Side chains of a minibinder against NrdR

An arginine stands out at this site on the transcriptional repressor NrdR: set among hydrophobic residues, it offers a binder both a charged tip and a long, greasy stem. The structures and binding effects described here may be believable, but all are computed and none is measured.

Target sequence: MHCPFCRHPDSRVVDSRTTDDGTSIRRRRQCPDCSRRFTTVETCSLMVVKRSGVTEPFSRTKVINGVRKACQGRPVTEDALAQLGQRVEEAVRATGSAELTTHDVGLAILGPLQELDLVAYLRFASVYRAFDSLEDFEAAIAELREQTGPPAADDDDREGDVAGSQEDDRGSGGAAQAPEPAHAAD

Starting minibinder, 69 residues: GKSREERVKILVELLEEFDDDEDNPLSFYEKEIKKAAKKAKKKGSKEAIKALEIAIVKYFKFLRKLIQI

That arginine is the target's R123. The starting binder has three helices and meets it with the second and third, while its first helix lies along the target's F137, I141 and R145 and its tail reaches the target's I109 and F124. Each step changes the binder, starting from the best design so far, and is judged against that design.

Step 1. What does E13L+R64Y do? E13 in helix 1 forms a salt bridge with the target's R145, and R64 in helix 3 rests on the target's V127 and hydrogen bonds to the backbone of F131. Result: The pair is computed to be unfavorable and is dropped. L13 only grazes R145, and Y64 turns to the target's R51, packing and hydrogen bonding there as the binder shifts. Losing either original polar link could be responsible.

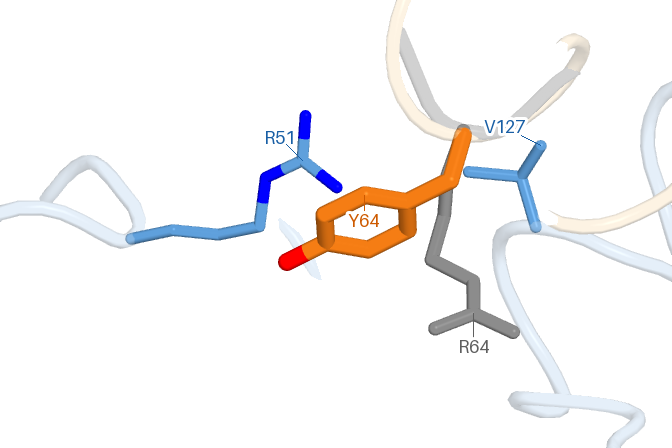
R64Y near target R51 and V127, with the old side chain gray, the new one orange and the target's residues blue. Dashes in these pictures mark polar contacts in a single prediction; the text counts only contacts that most of the models share.

Step 2. How does F18M fare? F18, in the loop after helix 1, lies against the target's V119. Result: By the model, this variant is less likely to bind, so F18 stays. Methionine still meets V119, though the binder's F60 loses contact with the target's D132. A rigid ring may steady this loop better than a flexible chain.

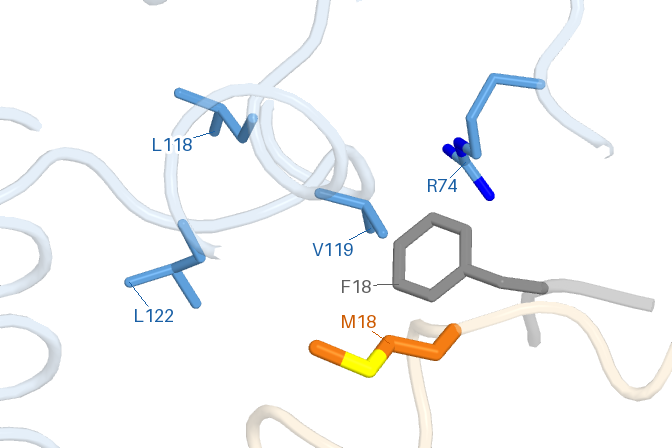
F18M with target R74, L118, V119 and L122.

Step 3. What comes of R64I? The arginine it replaces touches the target's V127 and the backbone of F131. Result: The change is computed to be unfavorable and is set aside. Isoleucine keeps the V127 contact in a shifted pose, but its side chain cannot hydrogen bond, which suggests that packing alone is not enough here.

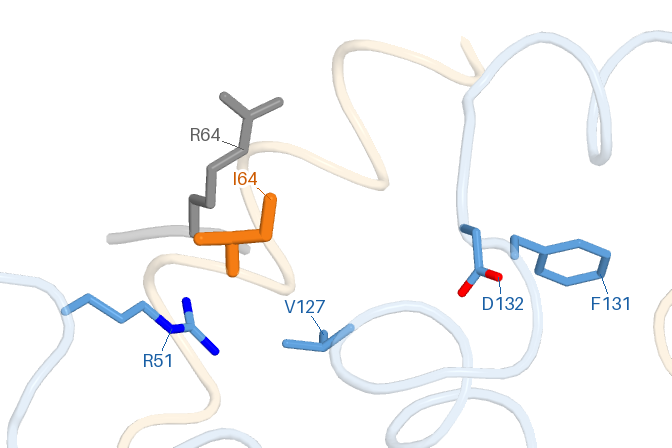
R64I with target R51, V127, F131 and D132.

Step 4. What is the effect of Y59V? Y59 in helix 3 lightly brushes the target's R123. Result: The design becomes far less likely to bind, by the model, and Y59 is retained. The variant cannot be placed reliably on the target. So light a contact does not explain the loss; perhaps the large ring supports the binder's own fold.

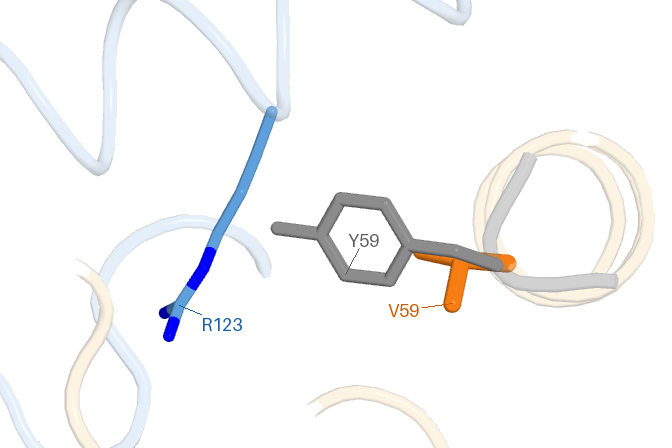
Y59V beside target R123.

Step 5. What happens with D20M? D20, in the loop after helix 1, has no lasting contact with the target. Result: The change is computed to be about neutral and is not carried forward. Methionine finds no steady partner either, so trading charge for a greasy chain probably leaves the interface much as it was.

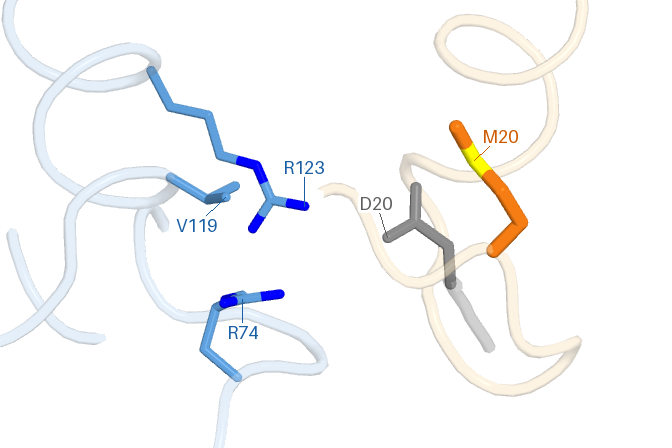
D20M with target R74, V119 and R123.

Step 6. How does I10V+L11F compare? In helix 1, I10 leans on the target's R145 and L11 on its F137. Result: Binding is less likely, by the model, and neither change is kept. V10 loses steady contact, while F11 touches the target's L122 as well as F137. The binder shifts, parting its F60 from the target's D132 and its I67 from R123. The shorter valine, the bulkier ring or both may be the cause.

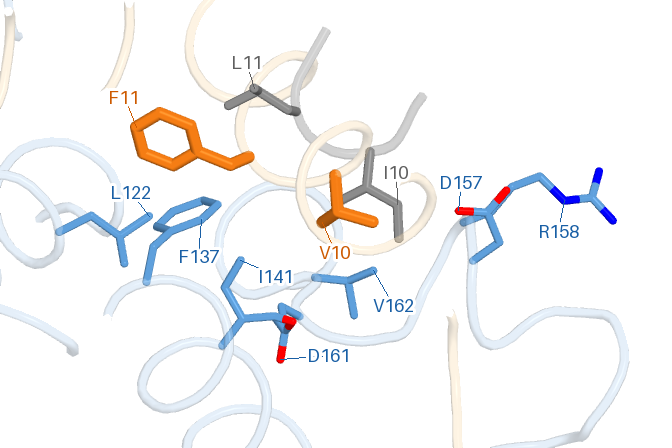
I10V+L11F with target residues including L122, F137 and I141.

Step 7. What about R64K? Again the starting point is the arginine that lies on the target's V127 and bonds to the F131 backbone. Result: Lysine is computed to be unfavorable, so R64 remains. It preserves the positive charge and the V127 contact but loses the hydrogen bond. All three replacements at this position lack that bond, suggesting that the reach and geometry of arginine's guanidinium group matter.

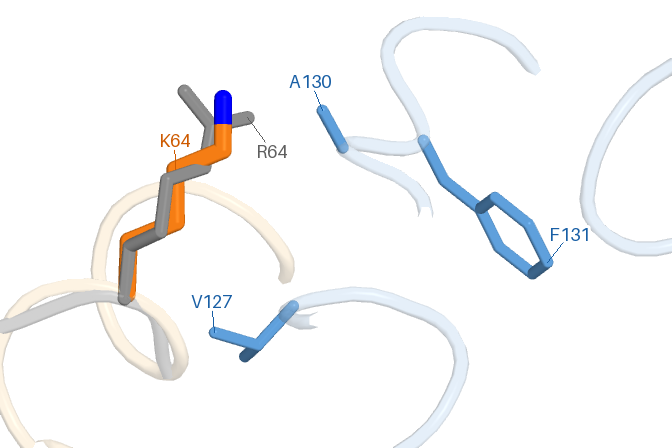
R64K with target V127, A130 and F131.

Step 8. Where does D19Q lead? The loop residue D19 just grazes the target's R74. Result: The variant is about as likely to bind as before, by the model, and is not adopted. The pose moves and Q19 skims the target's G73, R74 and P75, contacts that are probably too glancing to matter.

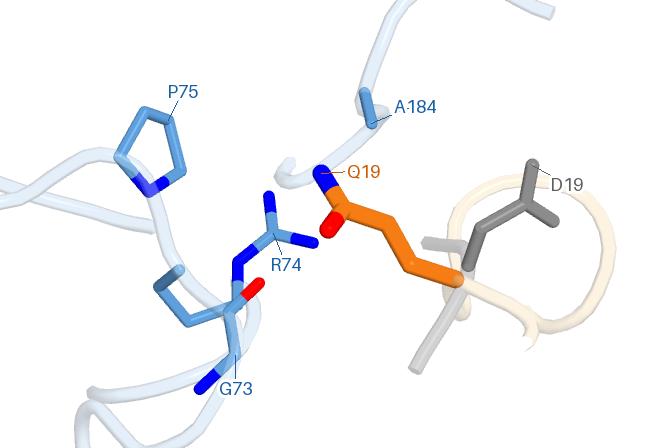
D19Q with target G73, R74, P75 and A184.

Step 9. What does L63I do? L63 in helix 3 sits against the target's R123. Result: The swap is computed to be strongly unfavorable and is discarded. No dependable bound arrangement emerges. Isoleucine is as large and as greasy as leucine, so shape is the likely issue: its branch next to the backbone may crowd the interface or strain the helix.

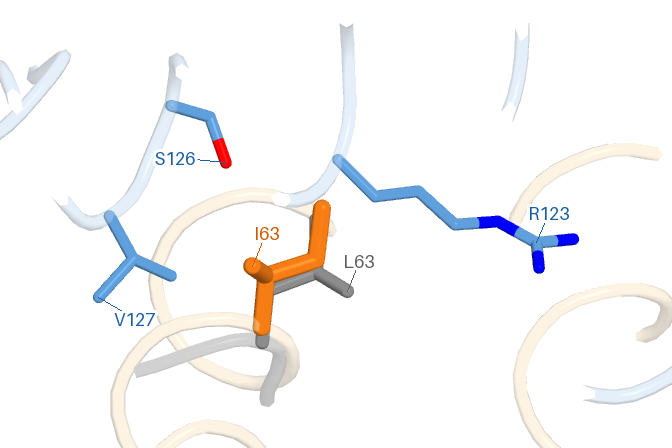
L63I with target R123, S126 and V127.

Step 10. How does E17K+L63N fare? E17 in helix 1 has no steady target partner, and L63 rests on the target's R123. Result: The pair is computed to be favorable and gives the new best design so far. N63 hydrogen bonds to the target's S126, while K17 makes no lasting contact. The binder's F18, F60 and I69 also gain contacts with the target's L122, S133 and T102, respectively. The new bond, from a side chain unbranched next to the backbone, is a plausible reason, but the charge reversal may contribute and neither change is tested alone.

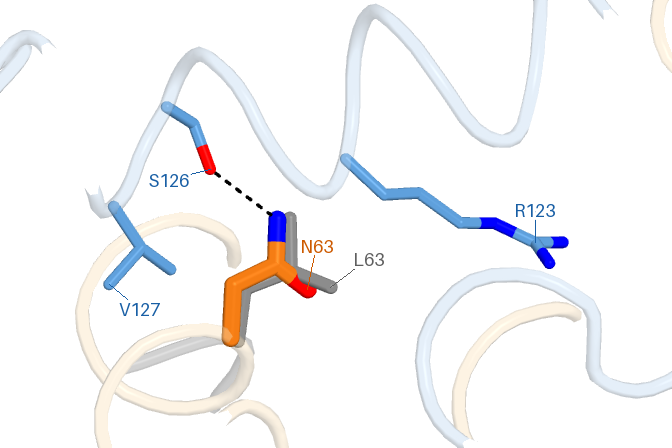
L63N with target R123, S126 and V127.

Step 11. What follows from I67L? I67, in the binder's tail, nestles among the target's K69, A70, R123, F124 and V127. Result: By the model, the variant is much less likely to bind, and I67 stays. Its position on the target becomes uncertain. A side chain so closely surrounded probably has to match the pocket's shape, so moving even one methyl group can spoil the fit.

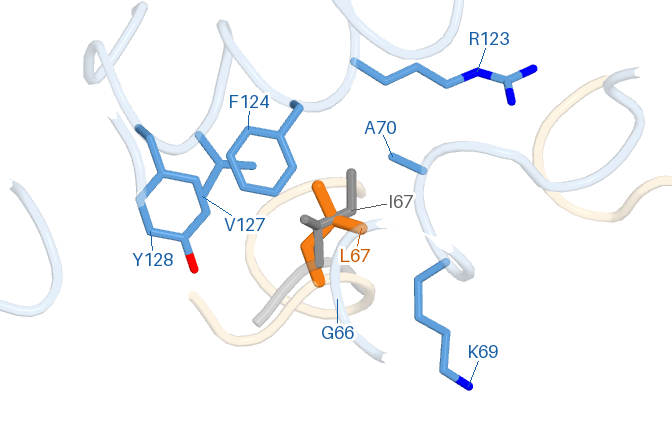
I67L with target residues including K69, A70, R123, F124 and V127.

Step 12. What is the effect of I69Q? The binder's last residue, I69, touches the target's T102, V105, I109, F124 and Y128, with a backbone hydrogen bond to Y128. Result: Glutamine is computed to be highly unfavorable and is not kept. The binder has no trustworthy placement, probably because burying an amide in this mostly nonpolar pocket costs it its hydrogen bonds to water.

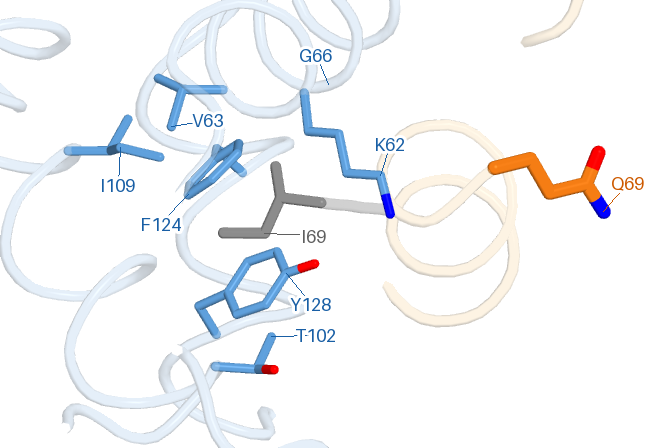
I69Q with target residues including T102, I109, F124 and Y128.

Step 13. What happens with L52P? L52 in helix 3 lies against the target's L134. Result: Binding becomes far less likely, by the model, so leucine is retained. P52 makes no steady contact, and the binder's distant I69 loses the target's T102. Proline lacks the backbone NH that a helix uses for hydrogen bonding, so it may distort helix 3 besides removing a hydrophobic contact.

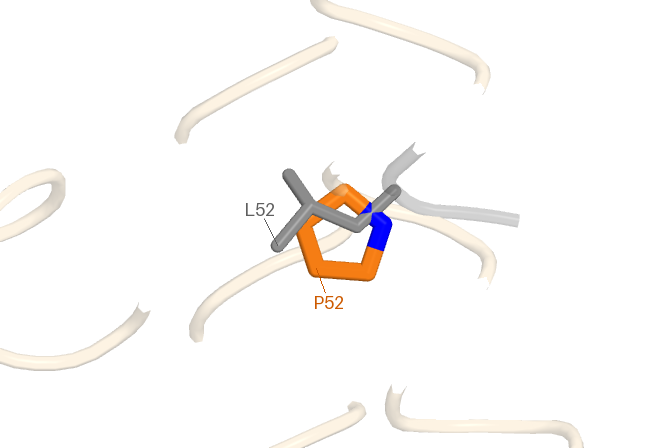
A close-up of the binder's L52P.

Step 14. What comes of E30Y+I69M? E30 in helix 2 forms a salt bridge with the target's R123, and the binder's I69 fills the pocket lined by the target's V105, I109, F124 and Y128. Result: Together they are computed to be very unfavorable, and both are dropped. Y30 has no lasting partner, and M69 merely brushes the target's K69. The shifted binder picks up contacts with the target's S133, F137 and E138, but its L52 and I56 leave L134. The broken salt bridge and the vacated pocket are both plausible causes, and this step cannot separate them.

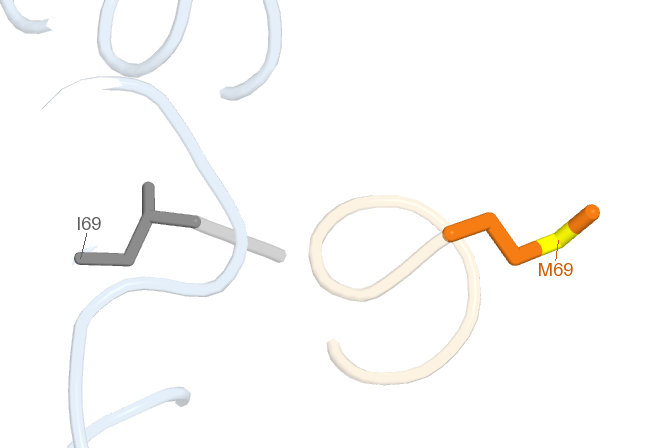
A close-up of the binder's I69M.

Step 15. How does I56V compare? I56 in helix 3 contacts the target's L134 and F137. Result: The variant is more likely to bind, by the model, and becomes the best design so far. Valine keeps both contacts, the pose adjusts, and the binder's R4 gains a salt bridge with the target's E138. Trimming one carbon may let the helices settle more comfortably against this patch.

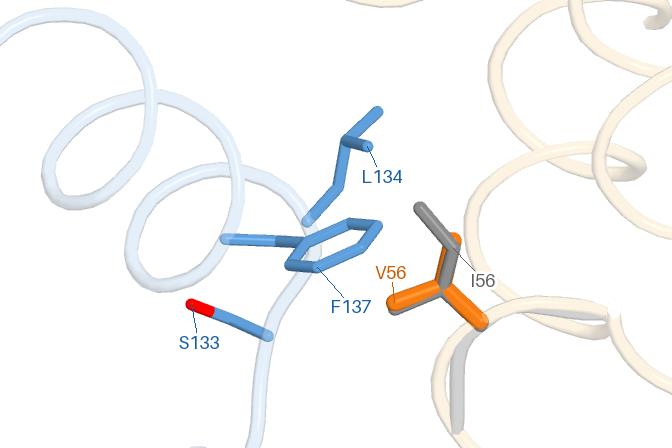
I56V with target S133, L134 and F137.

Step 16. What does L14F do? At this stage L14 in helix 1 rests on the target's I141. Result: The change is computed to be favorable and joins the best design so far. With a shift in pose, F14 reaches the target's L118, L122 and L144 as well as I141. The broad ring appears to fill a hydrophobic hollow that leucine only partly occupies.

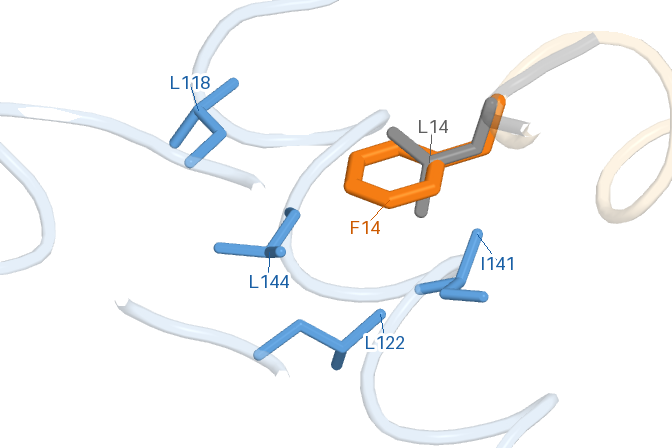
L14F with target L118, L122, I141 and L144.

Step 17. Where does E32Q+K41Y lead? Both positions are in helix 2, and neither steadily touches the target. Result: The pair is computed to make little difference and is left out. Q32 and Y41 find no lasting partners either, which probably explains the indifference, although the pose moves and a backbone hydrogen bond between the binder's K17 and the target's R74 is lost.

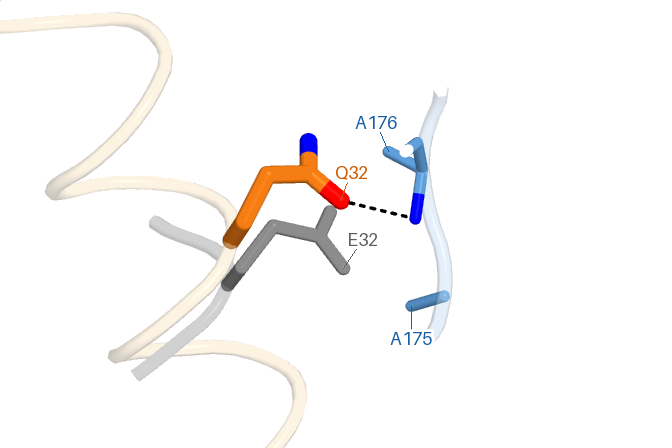
E32Q with target A175 and A176.

Step 18. What about E53R? E53 in helix 3 lies against the target's L134. Result: By the model, binding is about equally likely, and E53 stays. R53 keeps that contact and forms a salt bridge with the target's E135. The target's R74 gains a salt bridge with the binder's D20 but loses its backbone hydrogen bond with K17. These effects may cancel, or salt bridges exposed to water may simply add little.

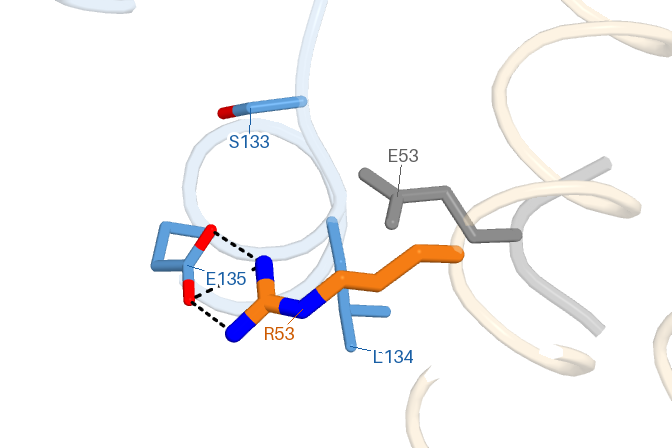
E53R with target S133, L134 and E135.

The best design overall carries E17K+L63N from step 10, I56V from step 15 and L14F from step 16. By the model, it is far more likely to bind than the starting design, and its interface is predicted with confidence.

Final sequence: GKSREERVKILVEFLEKFDDDEDNPLSFYEKEIKKAAKKAKKKGSKEAIKALEIAVVKYFKFNRKLIQI

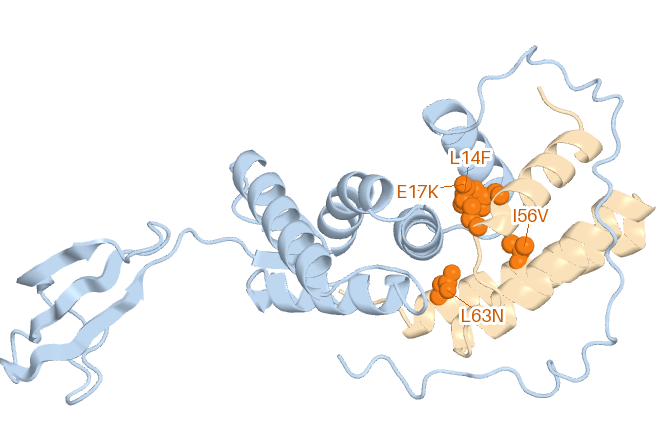
The whole final complex, with the target pale blue, the binder pale orange and the side chains that differ from the start as orange spheres.

What does NrdR want from a binder? The predictions favor hydrophobic side chains of well-matched size and shape. In the binder's tail, that means isoleucine at 67 against the target's A70, R123, F124 and V127, and isoleucine at 69 in the pocket by I109 and Y128. Phenylalanine suits binder position 14, in the hollow between the target's L118 and L144, and position 18, against V119. Along helix 3, the favored residues are leucine at 52 and the compact valine at 56 on the target's L134, and tyrosine at 59, which finally rests on F137. The binder's F60 also packs broadly, though it is never varied.

Among polar residues, the predictions favor arginine at binder position 64, bonding to the target's F131 backbone. They also favor asparagine at 63 facing the target's S126, together with lysine at 17, and are consistent with keeping the binder's E13 and E30 opposite the target's R145 and R123, although the evidence for these comes from paired changes.

The predictions argue against proline at binder position 52, a polar side chain at 69, valine at 59, and the assumption that similar residues are interchangeable, as L63I, I67L and R64K illustrate. The changes tried at binder positions 19, 20, 32, 41 and 53 leave predicted binding about the same.